The target is a LysR substrate-binding domain-containing protein from Serratia.

Target sequence: MTPSQQITALQKRHIDIGVWREAKEQVLPGLASQLLARENIALVLPQGHPLAQAESLPLAALRHEKFIVLPPHEASLGLYLHNLCLQQGFKPDIAYQVNEPQTLMALVAEGYGITLLPDSYGRIPWPGVRFCPLQQAPSADLYAIYHADSATPVVLAFLEMLRSASQGKPIQAS

Starting minibinder sequence: MSDEELDRALETYYRLLERLRDGERVDKDEVVAALRAAARDLIDLVARRGAPSRPVNLRKRPDYDEVLARAGFTPDDLLRPR

Predicted structure:
Amino acid sequence: MTPSQQITALQKRHIDIGVWREAKEQVLPGLASQLLARENIALVLPQGHPLAQAESLPLAALRHEKFIVLPPHEASLGLYLHNLCLQQGFKPDIAYQVNEPQTLMALVAEGYGITLLPDSYGRIPWPGVRFCPLQQAPSADLYAIYHADSATPVVLAFLEMLRSASQGKPIQAS
Amino acid sequence: MSDEELDRALETYYRLLERLRDGERVDKDEVVAALRAAARDLIDLVARRGAPSRPVNLRKRPDYDEVLARAGFTPDDLLRPR
Repeated sequence: MTPSQQITALQKRHIDIGVWREAKEQVLPGLASQLLARENIALVLPQGHPLAQAESLPLAALRHEKFIVLPPHEASLGLYLHNLCLQQGFKPDIAYQVNEPQTLMALVAEGYGITLLPDSYGRIPWPGVRFCPLQQAPSADLYAIYHADSATPVVLAFLEMLRSASQGKPIQAS
Repeated sequence: MSDEELDRALETYYRLLERLRDGERVDKDEVVAALRAAARDLIDLVARRGAPSRPVNLRKRPDYDEVLARAGFTPDDLLRPR
């Protein structure tokens, strides 16, 4: 589901909690938001890539690169990153879609393409890749959205469990 | 990779709620553990794997809130670390 589809489903009471990444918190009548994690989007390059030596890069500089992404579903990280490229005036050339971050990072390291990921992915080592800051880095803050006035004890407990799960743990390379 | 882990955790939660709804005794810690597993799996799916965001419906049946209340679940039971 896209964020718009989740908003509609929340309003129709078809779901209790929506979860998506947003550049900034939205104010939605009758809905409340809870910040789960603050993150920025970073560029992930092969260590030997010509641009890997830059201190930072504009996203538009990547318009001709081949991208490797996680599976593109309607409300996935891949969809969010695709839309960021569209906002910069280009469609990313998706060369590969892979199921897991470990496989994605291995393909980047081998020079099959680049990717965009939340900078939290760089908290653990990934051999053969570099995380390069983006100029005016887009936010990738993670939010939970729920009904402000009708959250029941189980919904509130689940929101706190989500907050707890979102804090501090690096993504494990396995 | 699919979101099978999240599906299994939510199915476990729903099954426990159906047992409570049928009048069976269910350990409160099992319900809390299933919810915690689902929350962890959702965060891993969306935030760390970049897989599709999934909506969550903890009240899959309209009476689940009443089922939990009749079983004696309180906010403290649901939020306390175990």

All structures and binding outcomes here are computed predictions, with no measurements behind them.

## Candidate 1

Status of S53->A + R54->V: predicted affinity improves over the starting design. Binder residue 53 trades hydrogen bonds with target Q6 and V19 for contact with target P3. Binder residue 54, previously unengaged, now pairs its backbone with target V19. Valine favors strands and may stabilize this pairing, though neither swap is tested alone. Both carry forward into the running best.

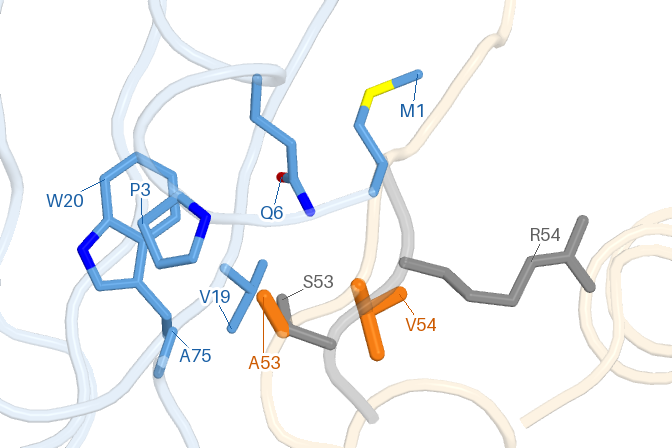
S53->A + R54->V near target P3, Q6 and V19, with old side chains gray, new ones orange and target residues blue. Only one of the repeated predictions is pictured each time, with dashes for its possible hydrogen bonds; the text follows the consensus of the predictions, so the two can differ.

## Candidate 2

With I43->V + N57->Q, predicted binding is essentially unaffected. The smaller binder V43 still reaches target L162, A165 and S166. Binder Q57 turns a glancing contact into a hydrogen bond with the target H14 backbone, without evident benefit. Neither swap is kept.

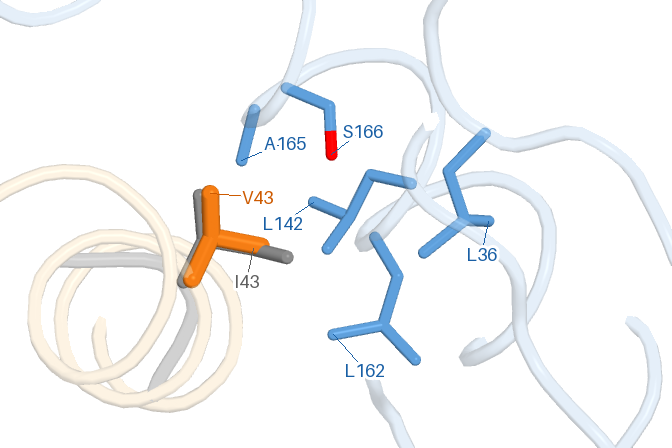
I43->V beside target L162, A165 and S166.

## Candidate 3

Against the running best, L10->M + A39->I + R49->W is predicted to give a far poorer binder. Binder M10 loses a faint contact with target F158, while W49 gains target P101 and Y121. Binder I39 meets target F158, M161 and L162 as alanine did, but other contacts along its helix disappear. The added bulk may displace that helix.

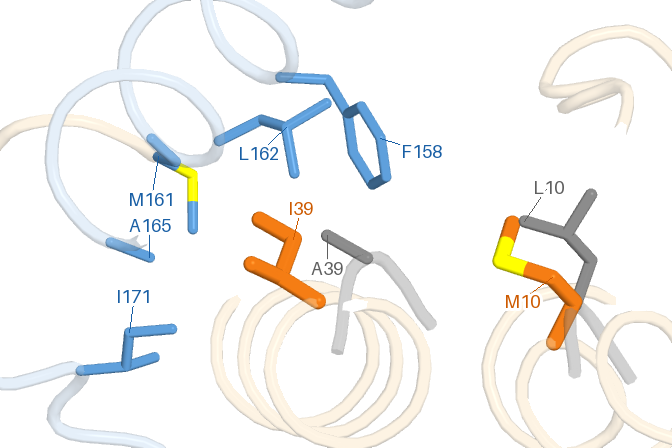
A39->I and L10->M with target F158, M161 and L162.

## Candidate 4

The R48->E + V56->N variant is predicted to bind the target worse. Binder E48 removes a positive charge near target R123 and touches target I124. Binder N56, however, loses valine's contact with target F158 and its backbone bond to target D16. A polar amide probably suits this hydrophobic strand position poorly.

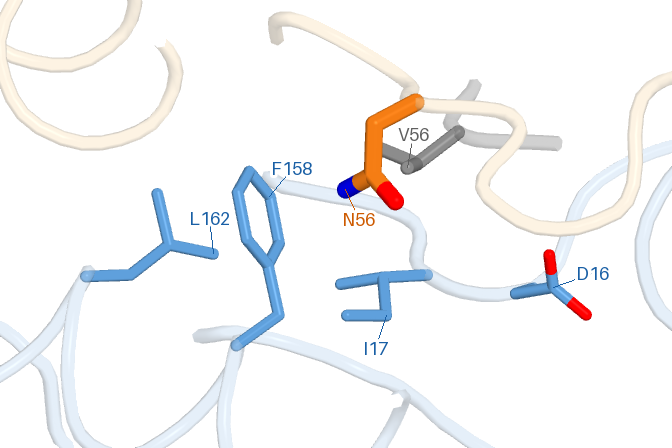
V56->N beside target D16, I17 and F158.

## Candidate 5

G50->L + D65->L amounts to a large predicted loss for binding. In the running best, binder G50 grazes target Y121 and binder D65 rests on target T152. The variant has no reliable placement, so contacts cannot explain the result. The loop may need glycine's small size or flexibility.

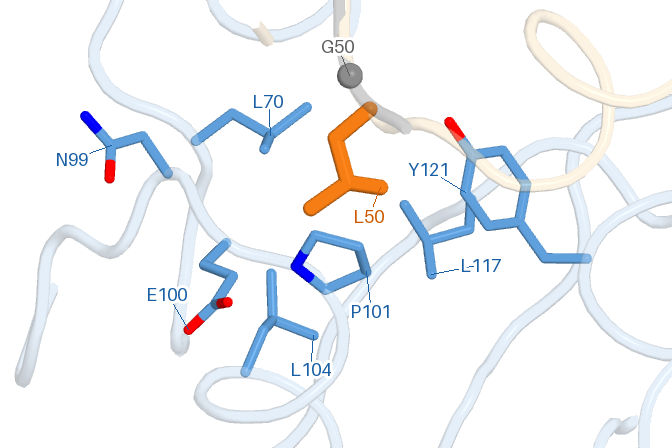
G50->L with target P101, L117 and Y121.

## Candidate 6

Carrying Y13->G + L58->N, the binder is expected to bind far worse than the running best. No dependable complex emerges. Binder L58 had covered target V154, V155 and F158, a nonpolar patch ill suited to asparagine. Binder Y13 had only brushed target V154, but glycine could destabilize its helix.

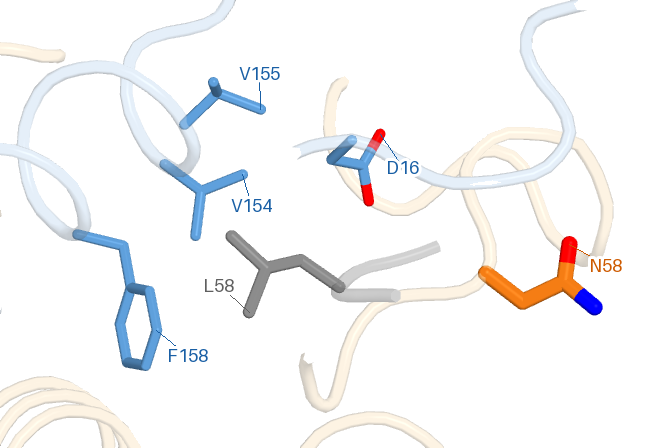
L58->N, overlaid on the earlier design's pose, near target V154, V155 and F158.

## Candidate 7

Status of A39->R + R48->E: predicted affinity falls sharply versus the running best. The binder cannot be placed with confidence. Its A39 had nestled against target F158, M161 and L162, an unlikely home for a long, charged side chain. R48->E, near target R123, also appears in the milder loss of candidate 4, which casts suspicion on A39->R without isolating it.

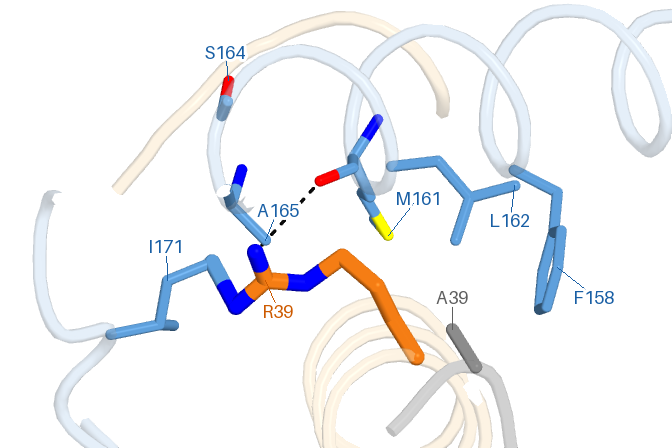
A39->R beside target F158, M161 and L162.

## Candidate 8

With A47->F + R48->D + N57->R, predicted binding improves. Binder A47 offered only a backbone bond to target R21, whereas F47 lies against target S120, L142, K169 and P170. Binder D48 replaces a like-charge encounter with salt bridges to target R123 and K169, and binder D44 also pairs with that lysine. Binder residue 57 stays peripheral.

Aromatic packing and complementary charge plausibly both contribute. All three swaps enter the running best.

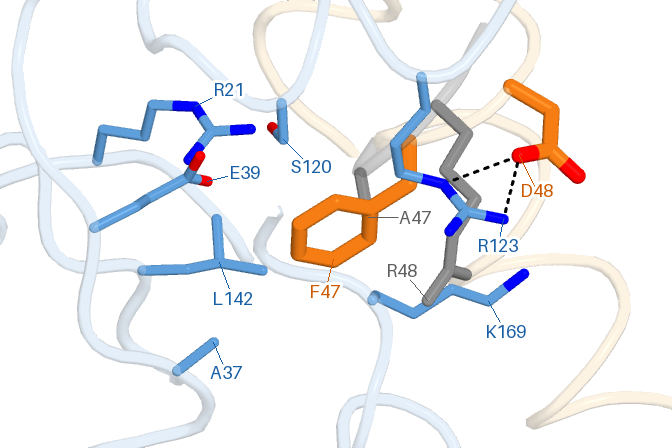
A47->F + R48->D near target S120, R123, L142 and K169, with the old binder overlaid on the new pose.

## Candidate 9

Against the running best, A39->E + R59->K + D65->E is predicted to leave a much poorer binder. Binder K59 preserves the salt bridge to target D16, and E65 engages target T152 and V154 more closely. Binder E39 brings charge against target F158 and M161, while binder L10 and A38 lose contact with that phenylalanine. Disruption of this hydrophobic patch seems the likeliest cause.

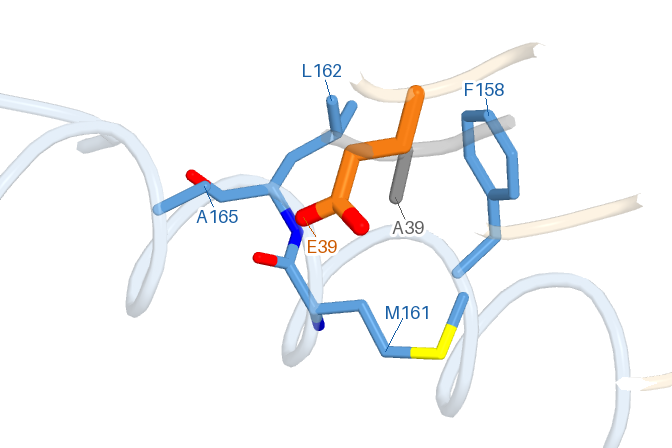
A39->E with target F158, M161, L162 and A165.

## Candidate 10

The V46->T + L78->P variant binds far worse in the prediction. Binder T46 largely withdraws from target L142. Binder P78 exchanges leucine's packing against target P153 and V154 for a backbone bond to the latter, and binder V54 no longer pairs with target V19. Proline may distort its helix and shift the wider interface.

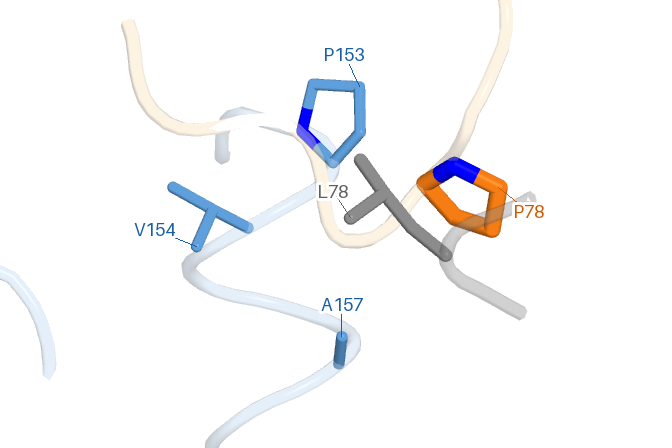
L78->P beside target P153, V154 and A157.

## Candidate 11

A39->R + D48->E + L58->Y is a large computed loss for binding. Without a trustworthy complex, only the former contacts offer clues. Arginine again replaces the small binder residue facing target F158, M161 and L162. Tyrosine may also crowd target V155, and the longer glutamate may alter the salt bridges to target R123 and K169.

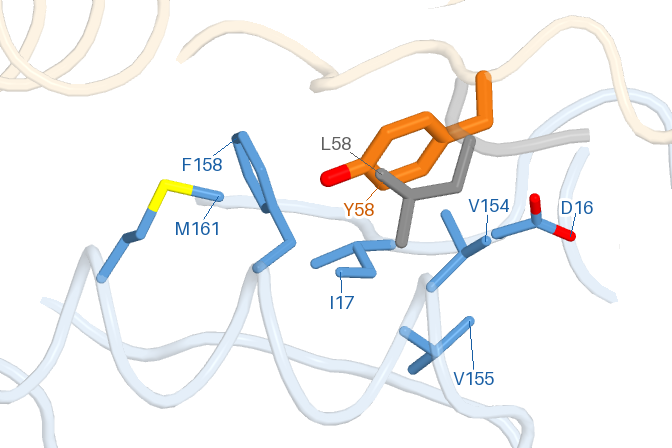
L58->Y with target D16, V155 and F158.

## Candidate 12

Carrying R36->K + V56->T, the binder is predicted to bind worse than the running best. Binder K36 retains contact with target M161. Binder T56 keeps its backbone pairing but stops packing against target I17, and binder D48 loses its bridge to target R123. As with asparagine, polarity at position 56 appears unfavorable, even in a valine-like shape.

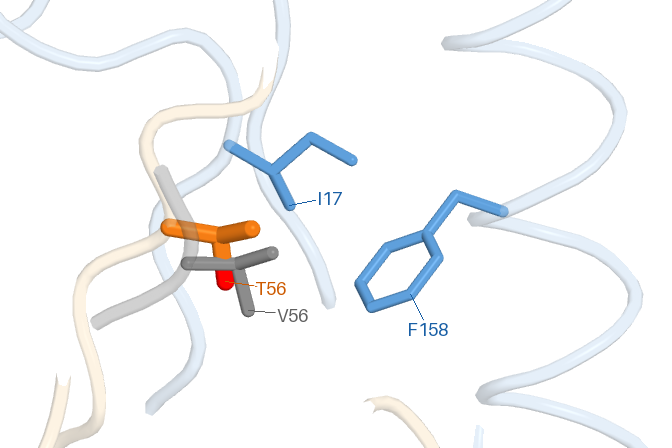
V56->T beside target I17 and F158.

## Candidate 13

Status of F47->L + P52->L + L58->F: modelled affinity diminishes versus the running best. Binder L52 gains contacts with target R21, A75 and S76, and binder F58 adds target V154. Binder L47, however, gives up target S120, K169 and P170, while binder L10 and A38 leave target F158. The new contacts apparently fail to compensate.

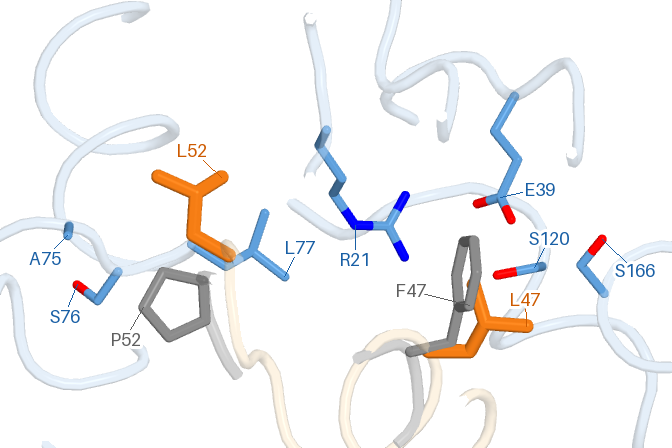
F47->L + P52->L near target R21, A75, S76 and S120, with the old binder overlaid on the new pose.

## Candidate 14

With L35->A + I43->L + F47->I, predicted binding suffers. Binder A35 no longer reaches target F158, and binder L43 exchanges target K169 for S166. Binder I47 touches target R123 and L142 but loses the ring's other partners. Reduced packing at either 35 or 47 could account for the decline.

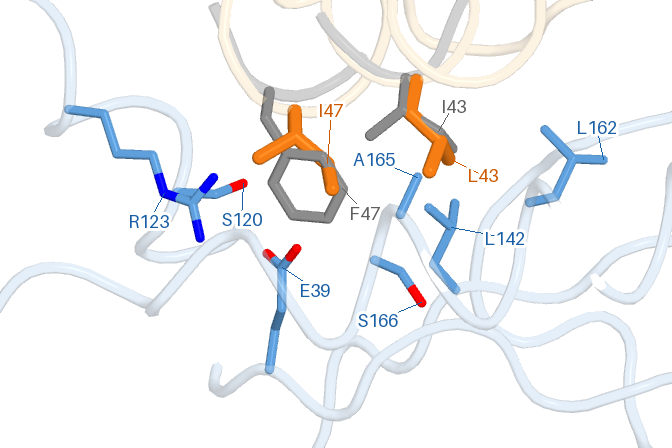
F47->I + I43->L with target R123, L142, L162 and A165.

## Candidate 15

Against the running best, V46->N + R59->L is predicted to leave binding about unchanged. Binder N46 loses target L142. Binder L59 forfeits the salt bridge to target D16 but keeps its backbone bond and packing there, suggesting that the charge is dispensable. New hydrogen bonds to target A165 and Y121 may also offset the losses. Neither swap is kept.

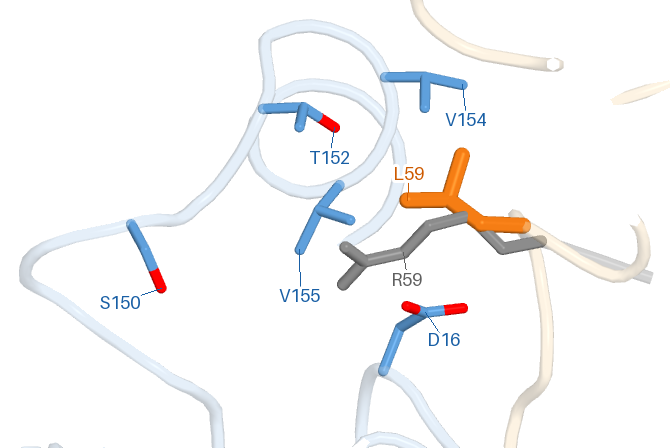
R59->L near target D16, T152 and V155.

## Candidate 16

The F47->I + A51->L variant is expected to bind the target worse. Binder I47 contacts only target R123, abandoning the surface that phenylalanine covered. Binder residue 51, previously out of contact, merely skims target R21. The missing ring is the likelier cause, consistent with candidates 13 and 14.

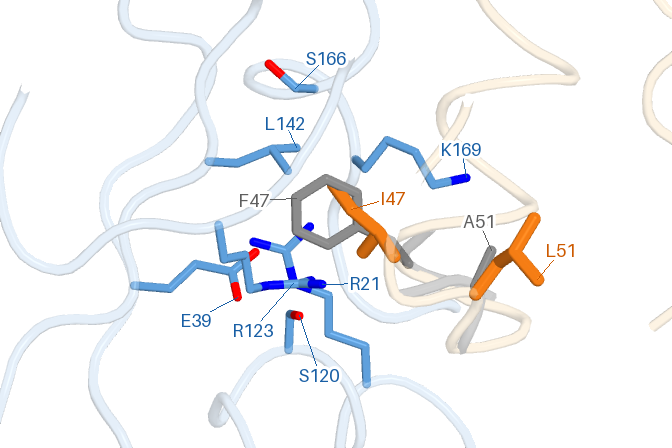
F47->I + A51->L with target R21, R123, L142 and K169.

## What the predictions favor

The overall best is candidate 8, carrying A47->F + R48->D + S53->A + R54->V + N57->R. It is predicted to bind far better than the start, with a confidently modelled interface.

Final sequence: MSDEELDRALETYYRLLERLRDGERVDKDEVVAALRAAARDLIDLVFDRGAPAVPVRLRKRPDYDEVLARAGFTPDDLLRPR

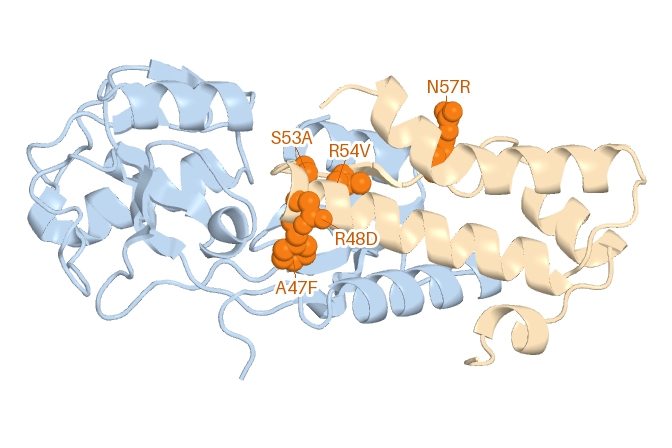
The final complex, with the target pale blue, the binder pale orange and side chains that differ from the start as orange spheres.

Because swaps always come in groups, preferences at single positions remain inferences. The predictions favor nonpolar cover over target V155, F158, M161 and L162, supplied by binder L35, L42, V56 and L58, a small alanine at 39, and isoleucine or valine at 43. Binder L78 extends this cover to target P153 and V154. Valines at binder 54 and 56 suit backbone pairing with target D16, I17 and V19. An aromatic ring at binder 47 fits against target L142 and P170, and aspartate at binder 48 complements target R123 and K169.

Binder positions 57 and 59 appear more tolerant. The predictions argue against bulk or charge at binder 39, polarity at 56 or 58, and aliphatic replacements for F47, and more tentatively against leucine at 50 or proline at 78.